# Minibinder variants against a bacterial CBS domain containing membrane protein

The target is a bacterial CBS domain containing membrane protein.

Target sequence: MPMHRFLEWHASQFMTKDVESVPSSLTLRELGALFDHNDYNSFPVVDNDVLVGLVTKLDFLKAFIFDTSHLMPHYGEVMSKTVGEVMMKDIVHVELETPLTKVLELMVKLRTRGFPVLEEGKLVGFISRTDLTHALTLATRDE

Starting binder sequence: DEPELLEFALELFLQLKDLPYAERVRRARARYDEYGMEAPFEAVLRAVEILVGLDAEMGGYLARMLRKN

The two are predicted to dock like this:
């Protein structure tokens, strides 16, 4: 069966290796600019080579919509907040050798679109729903 | 609650952002009444107006960013 090949594949074989990350000290203003210039939906947050969080476009928006400091947000104040203040800190990661079947299981269970891939604690890649879709398509191709 | 409110507000923002305020409020109210959300209209309108203001602050980028997804 074509799906037999998928059972043998691991995160390292399909992950994006050129992962762009941001420091937790990055301001939301700077984060907004990065989302404007890129097609990424999220950035891993890395301080001193350690993965400390994940920040998404939705985290950016929630900082404004759910700000309770004033009746209406003072955009300059919110823009001056840092990624560290709004990021998701409880991040699930995967390893180079994590089977794609496990990655898929985690994505469904945790309702996430991707995971950082670590090697000995260091961020080395990012594996996404798009990567899994590509792998599934390849696995089902007859040749 | 918060995910439902956010998603609805984003949808309204994308549809209504270029309308004058009075028209935006009127159409947002009509859509709200059809939806049947438990959150009060004032909360929905606040979220929409925050998104409009943020989009203006970002030079129209917010709408572009959201449509890419």
């Amino acid at each position: 069966m074509p799906m037999h090949r998928f059972l043998e594949w691991h995160a390292s074989q399909f992950m994006t290796k050129d992962v762009e990350s941001v420091p937790s000290s990055l301001t939301l203003r700077e984060l907004g600019a990065l989302f404007d210039h890129n097609d990424y939906n999220s950035f891993p947050v890395v301080d001193n080579d350690v993965l400390v969080g994940l920040v998404t476009k939705l985290d950016f928006l929630k900082a404004f919509i759910f700000d309770t400091s004033h009746l209406m947000p003072h955009y300059g104040e919110v823009m001056s907040k840092t990624v560290g203040e709004v990021m998701m800190k409880d991040i699930v990661h995967v390893e180079l050798e994590t089977p794609l079947t496990k990655v898929l299981e985690l994505m469904v269970k945790l309702r996430t679109r991707g995971f950082p891939v670590l090697e000995e604690g260091k961020l080395v890649g990012f594996i996404s729903r798009t990567d899994l879709t590509h792998a599934l398509t390849l696995a089902t191709r007859d040749e | 609650d918060e995910p439902e409110l956010l998603e609805f507000a984003l949808e309204l923002f994308l549809q209504l952002k270029d309308l004058p305020y009075a028209e935006r409020v009127r159409r947002a109210r009509a859509r709200y009444d059809e939806y049947g959300m438990e959150a009060p209209f004032e909360a929905v309108l606040r979220a929409v107006e925050i998104l409009v203001g943020l989009d203006a602050e970002m030079g129209g980028y917010l709408a572009r960013m959201l449509r890419k997804n």

All structures and outcomes described here are computed predictions, not laboratory measurements.

## Design 1: M58W

Each design is compared with its parent, the best so far, initially the starting binder. Binder M58, in helix 3, rests against target G32 and F60. With tryptophan here, the design is far less likely to bind, by the model, and has no reliable placement. Glycine lets a neighbor come close to the target's backbone, probably too close for a large, rigid ring.

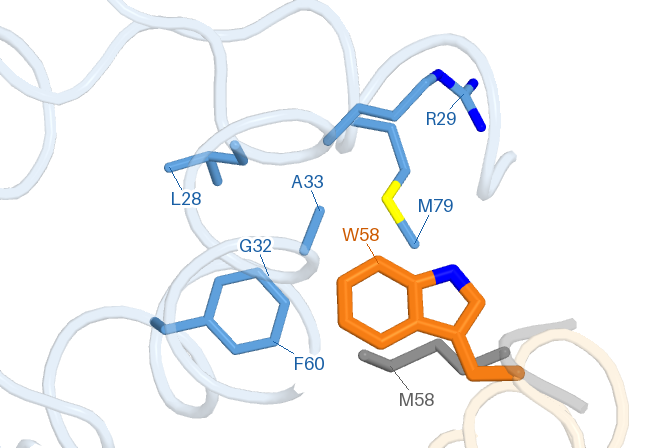
M58W near target G32, F60 and M79, with the old side chain gray, the new one orange and target residues blue. Throughout, dashed lines are the polar contacts of just the one model drawn; the discussion ignores those that don't recur across predictions.

## Design 2: M65F

In helix 4, binder M65 touches target F35 and K57. Phenylalanine is far inferior by the score, and the model cannot settle on a complex. Both residues are hydrophobic, which suggests a problem of size or shape.

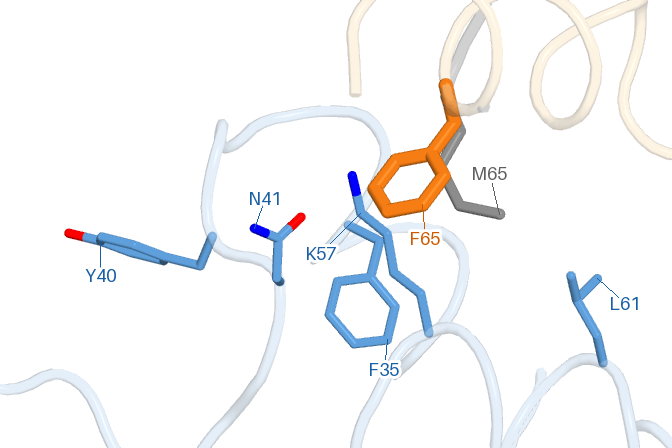
M65F, laid onto the parent's pose, near target F35, K57 and L61.

## Design 3: E49D

Binder E49, in helix 3, only grazes target M72 and Y75. Shortening it to aspartate makes predicted binding far less likely, with no convincing docked structure. The contacts do not explain this, though aspartate's weaker preference for helices may contribute.

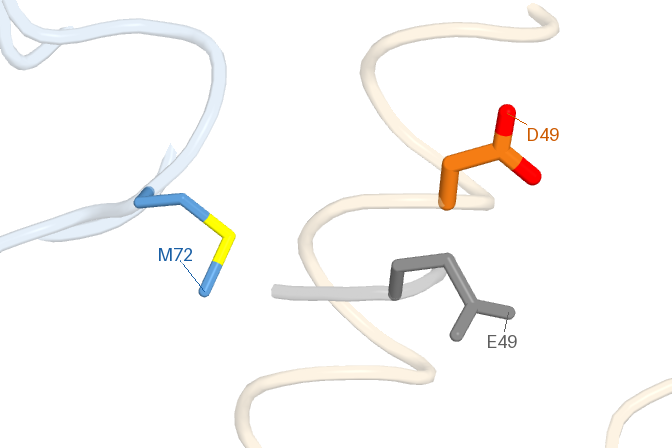
E49D beside target M72.

## Design 4: K68L

Binder loop residue K68 forms a salt bridge with target D39. Leucine scores about the same, and the parent stays. It makes no lasting contact with the target, so the salt bridge appears dispensable.

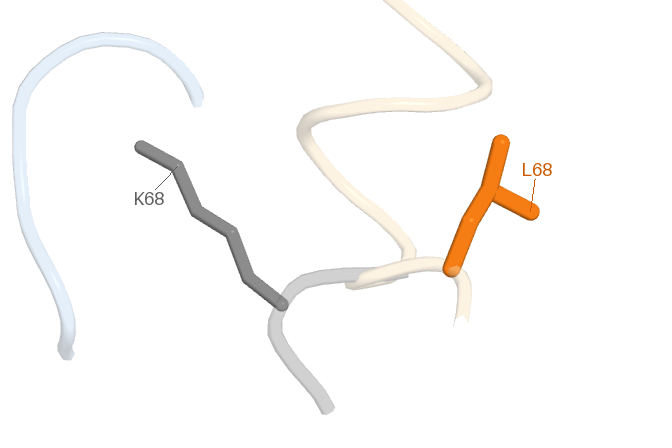
K68L, with the parent laid onto the new pose and no target residue close enough to draw.

## Design 5: L6T and Y61R

Binder L6, in helix 1, lies against target K62, while binder Y61, in helix 4, meets target D36. The double mutant is far more likely to bind, by the model, and becomes the parent.

T6 still touches target K62, and R61 adds a salt bridge to its contact with target D36. Elsewhere, binder L5 reaches target F66, and binder M65 stops packing against target K57. Charge pairing is a plausible benefit, but neither mutation is tested alone, so neither can take the credit.

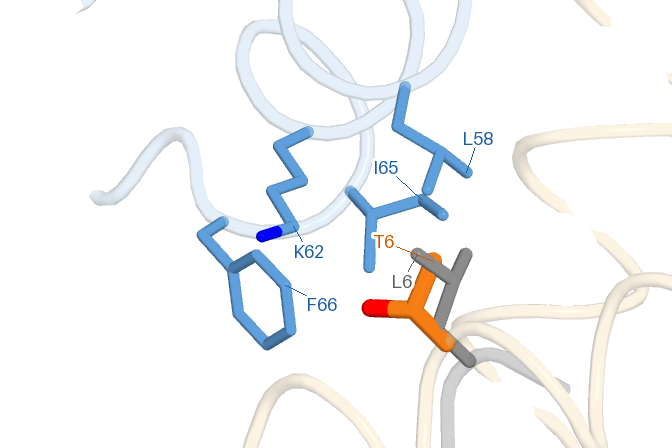
L6T among target L58, K62, I65 and F66.

## Design 6: R61L

Binder R61 touches target D36 and pairs with its charge. Leucine here is far inferior by the score and leaves the binder's placement uncertain. Unlike arginine or tyrosine, it offers a carboxylate no hydrogen bond, so this spot may need a polar group.

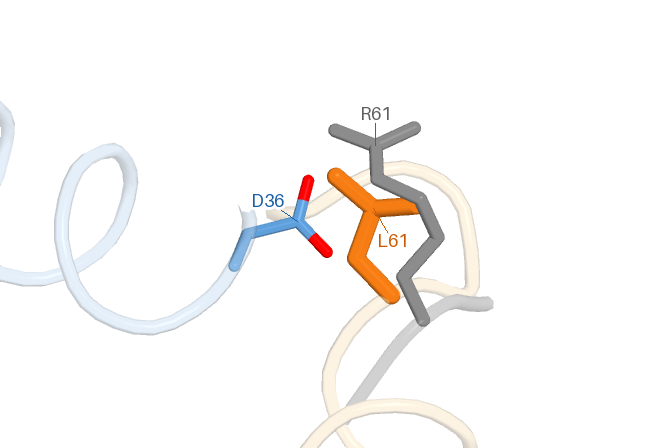
R61L beside target D36.

## Design 7: L54F

Binder L54, in helix 3, nestles against target F64 and Y75. The model rates the phenylalanine variant far less likely to bind and finds no dependable complex. Aromatic neighbors do not guarantee room for another ring, and this space probably fits leucine closely.

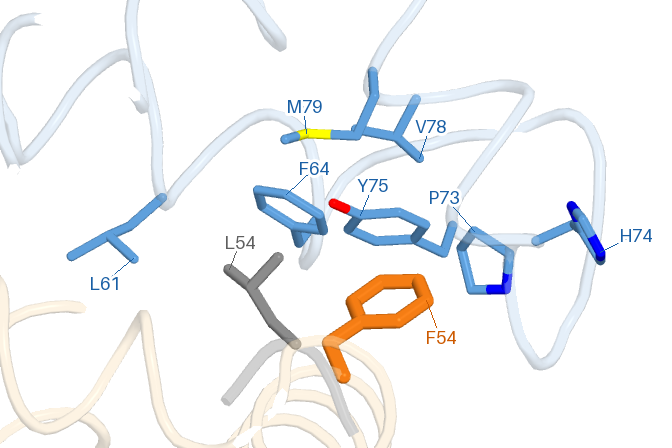
L54F among target L61, F64, Y75 and M79.

## Design 8: R46N

From helix 3, binder R46 hydrogen-bonds to the backbone of target I65, D67 and L71. By the score, asparagine is far inferior. It holds no steady contact, although binder A47 now meets target I65. Asparagine can donate hydrogen bonds too, but is probably too short to reach those backbone carbonyls.

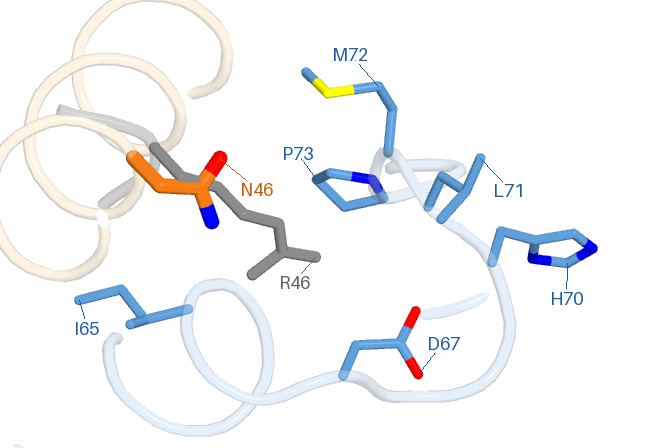
R46N near target I65, D67, L71 and M72.

## Design 9: N69H

The binder's terminal residue, N69, only brushes target N41, K57 and R113 in the parent. Histidine leaves predicted binding essentially unchanged and is not kept. H69 finds no stable partner, while binder A47 gains contact with target I65. The chain's tip seems to contribute little.

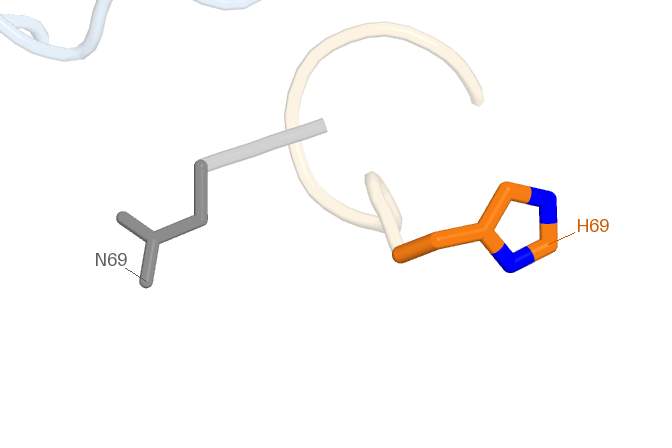
N69H, with the parent laid onto the new pose and no target residue close enough to draw.

## Design 10: E2L and I50S

Binder E2, in helix 1, touches target F66. Binder I50, in helix 3, sits among target F64, I65, M72 and P73, with a backbone hydrogen bond to target Y75. Together the mutations make binding far less likely, by the model.

L2 still touches target F66, but S50 keeps only the backbone bond. Binder R46 loses its bond to target I65 and binder M58 leaves target F60, although binder K68 gains a bond to the backbone of target N38. Small, polar serine probably leaves a hydrophobic patch unfilled, though its effect cannot be separated from that of E2L.

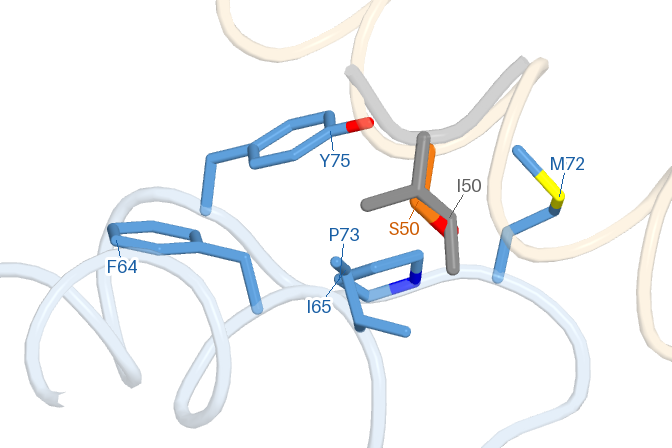
I50S among target F64, I65, M72, P73 and Y75.

## Design 11: L5E

In helix 1, binder L5 leans on target F66. Glutamate gives a far inferior score and no trustworthy arrangement of the chains. A carboxylate is probably a poor substitute for hydrocarbon against a phenyl ring.

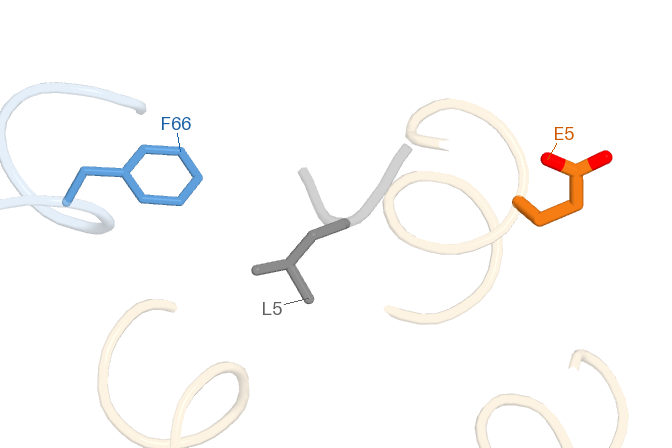
L5E, laid onto the parent's pose, beside target F66.

## Design 12: K68R

In this parent, binder K68 hydrogen-bonds to the backbone of target D36. The arginine variant is about as likely to bind, by the model, so lysine stays. R68 bonds to the backbone of target F35, D36 and N38 and lies against target D39, forming a salt bridge. Binder M65 also reaches target D36. Extra polar contacts may earn little here because they compete with water.

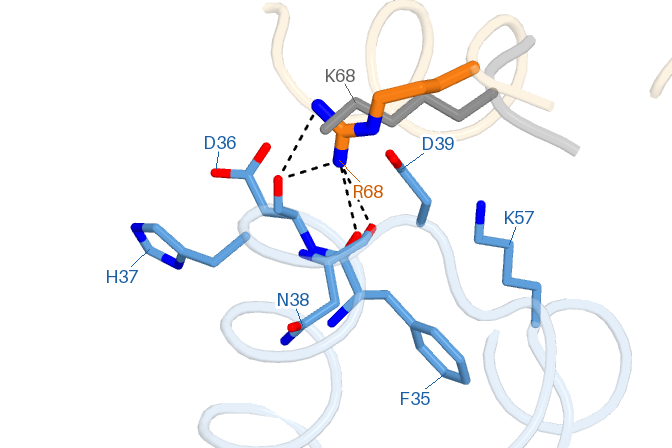
K68R near target F35, D36, N38 and D39.

## Design 13: A47V and L62F

Binder A47, in helix 3, scarcely reaches target I65, and binder L62, in helix 4, presses on target L61. Enlarging both is far inferior by the score, and no well-defined complex emerges. Crowding is a reasonable guess, but either mutation could be responsible.

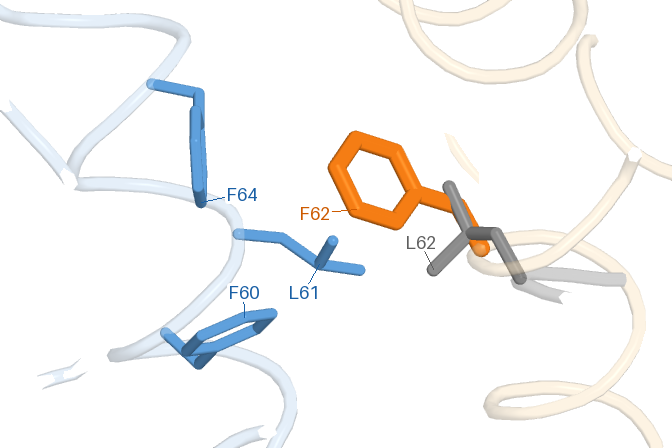
L62F near target F60, L61 and F64.

## Design 14: L51V

Binder L51, in helix 3, contacts target I65. With valine, the model finds binding far less likely and cannot place the binder with confidence. Valine is shorter and less suited to helices, so it may both fall short of the target and unsettle the binder.

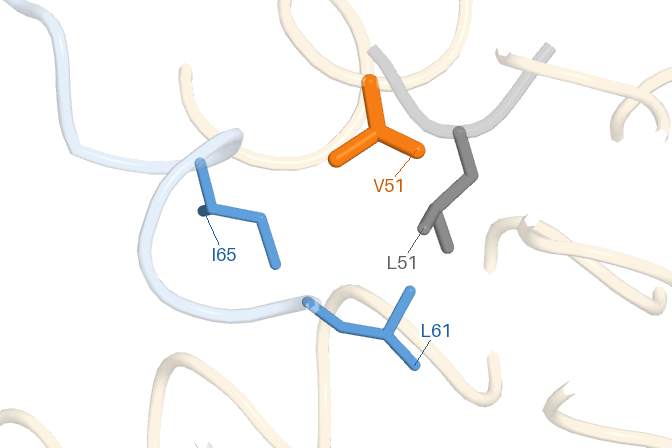
L51V near target L61 and I65.

## Design 15: M65I

Binder M65 now touches target F35 and F60 and has a backbone hydrogen bond to target K57. Isoleucine is superior by the score and is carried forward.

The new residue keeps that bond and fits against target F35, D36 and K57. Binder E7, A47 and L51 also gain contacts with target L58, I65 and L61, respectively. A compact hydrophobic side chain may let the whole binder seat more closely, which would also fit the poor result with bulky phenylalanine.

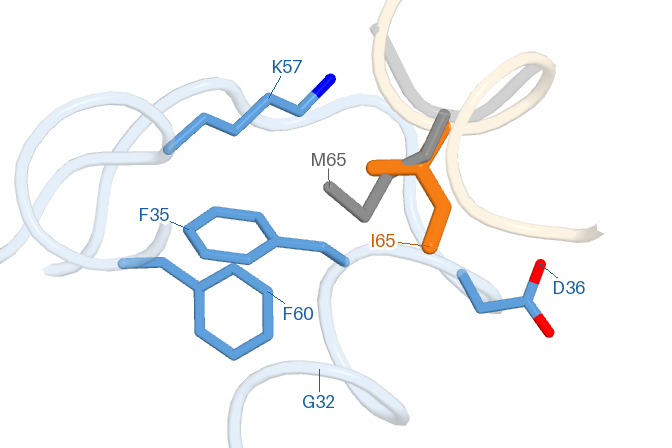
M65I among target F35, D36, K57 and F60.

## Design 16: E57Y

Binder E57, in helix 3, lies against target Y75. With tyrosine, the design is more likely to bind, by the model, and becomes the parent.

Y57 spans target Y75 and M79 and hydrogen-bonds to target R29. Binder L54 gains a backbone hydrogen bond to target Y75, while binder R61 loses its salt bridge with target D36. Tyrosine seems to suit this mixed surface, offering a ring to the nonpolar groups and a hydroxyl to the arginine.

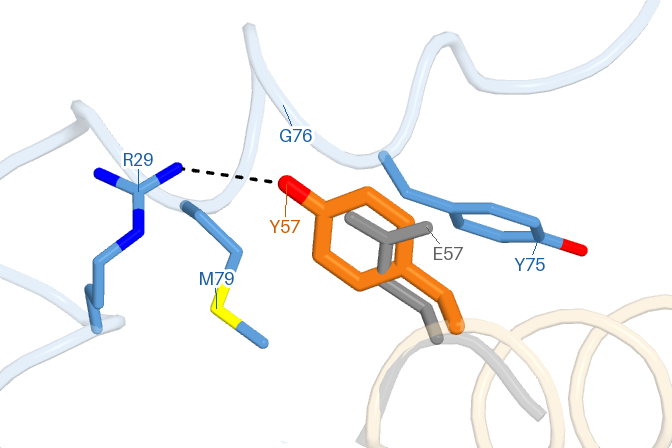
E57Y near target R29, Y75 and M79.

## Design 17: E7L

Binder E7, in helix 1, touches target L58. Leucine is about level by the score, and the parent stays. L7 keeps the contact, but binder T6 loses its own with target L58, so any hydrophobic gain may be offset.

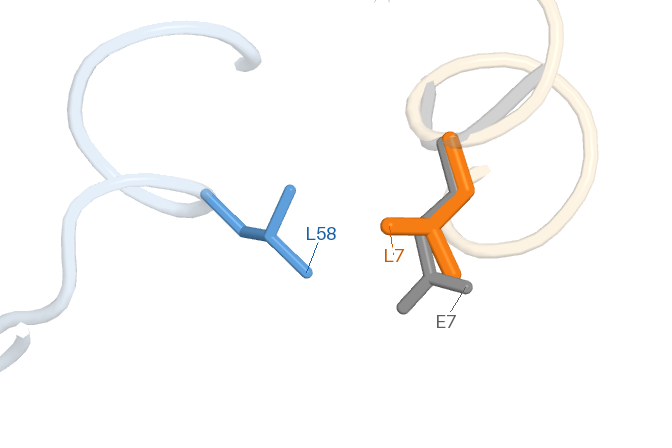
E7L beside target L58.

## The resulting binder

Design 16 is the best overall. It carries L6T, E57Y, Y61R and M65I, has a confidently predicted interface, and is far superior to the starting binder by the score.

Final binder sequence: DEPELTEFALELFLQLKDLPYAERVRRARARYDEYGMEAPFEAVLRAVEILVGLDAYMGGRLARILRKN

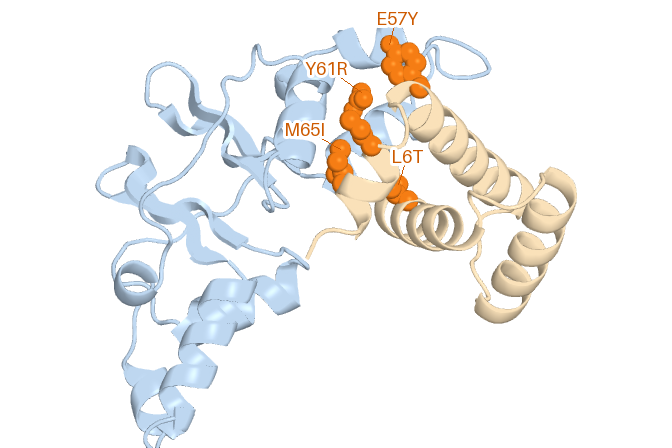
The final complex, with the target pale blue, the binder pale orange and side chains that differ from the start as orange spheres.

## What this target wants from a binder

The predictions favor closely fitted hydrophobic side chains at binder positions 50, 51, 54 and 58, covering target F60, L61, F64, I65, M72, Y75 and M79. Isoleucine at 50, leucines at 51 and 54, and methionine at 58 supply that fit. Binder L62 adds contact with target L61, binder L5 covers target F66, and compact isoleucine is preferred at binder position 65, beside target F35.

Around this core, the model favors a long hydrogen-bond donor, arginine, at binder position 46 and tyrosine at 57. Arginine is favored over leucine at binder position 61, facing target D36, although their salt bridge need not persist. Binder positions 7, 68 and 69 tolerate the mutations tried.

The predictions argue against aromatic bulk at binder positions 54, 58 and 65, shorter side chains at 46, 49 and 51, and negative charge at 5. I50S, A47V and L62F also warrant caution, though each appears only alongside another mutation.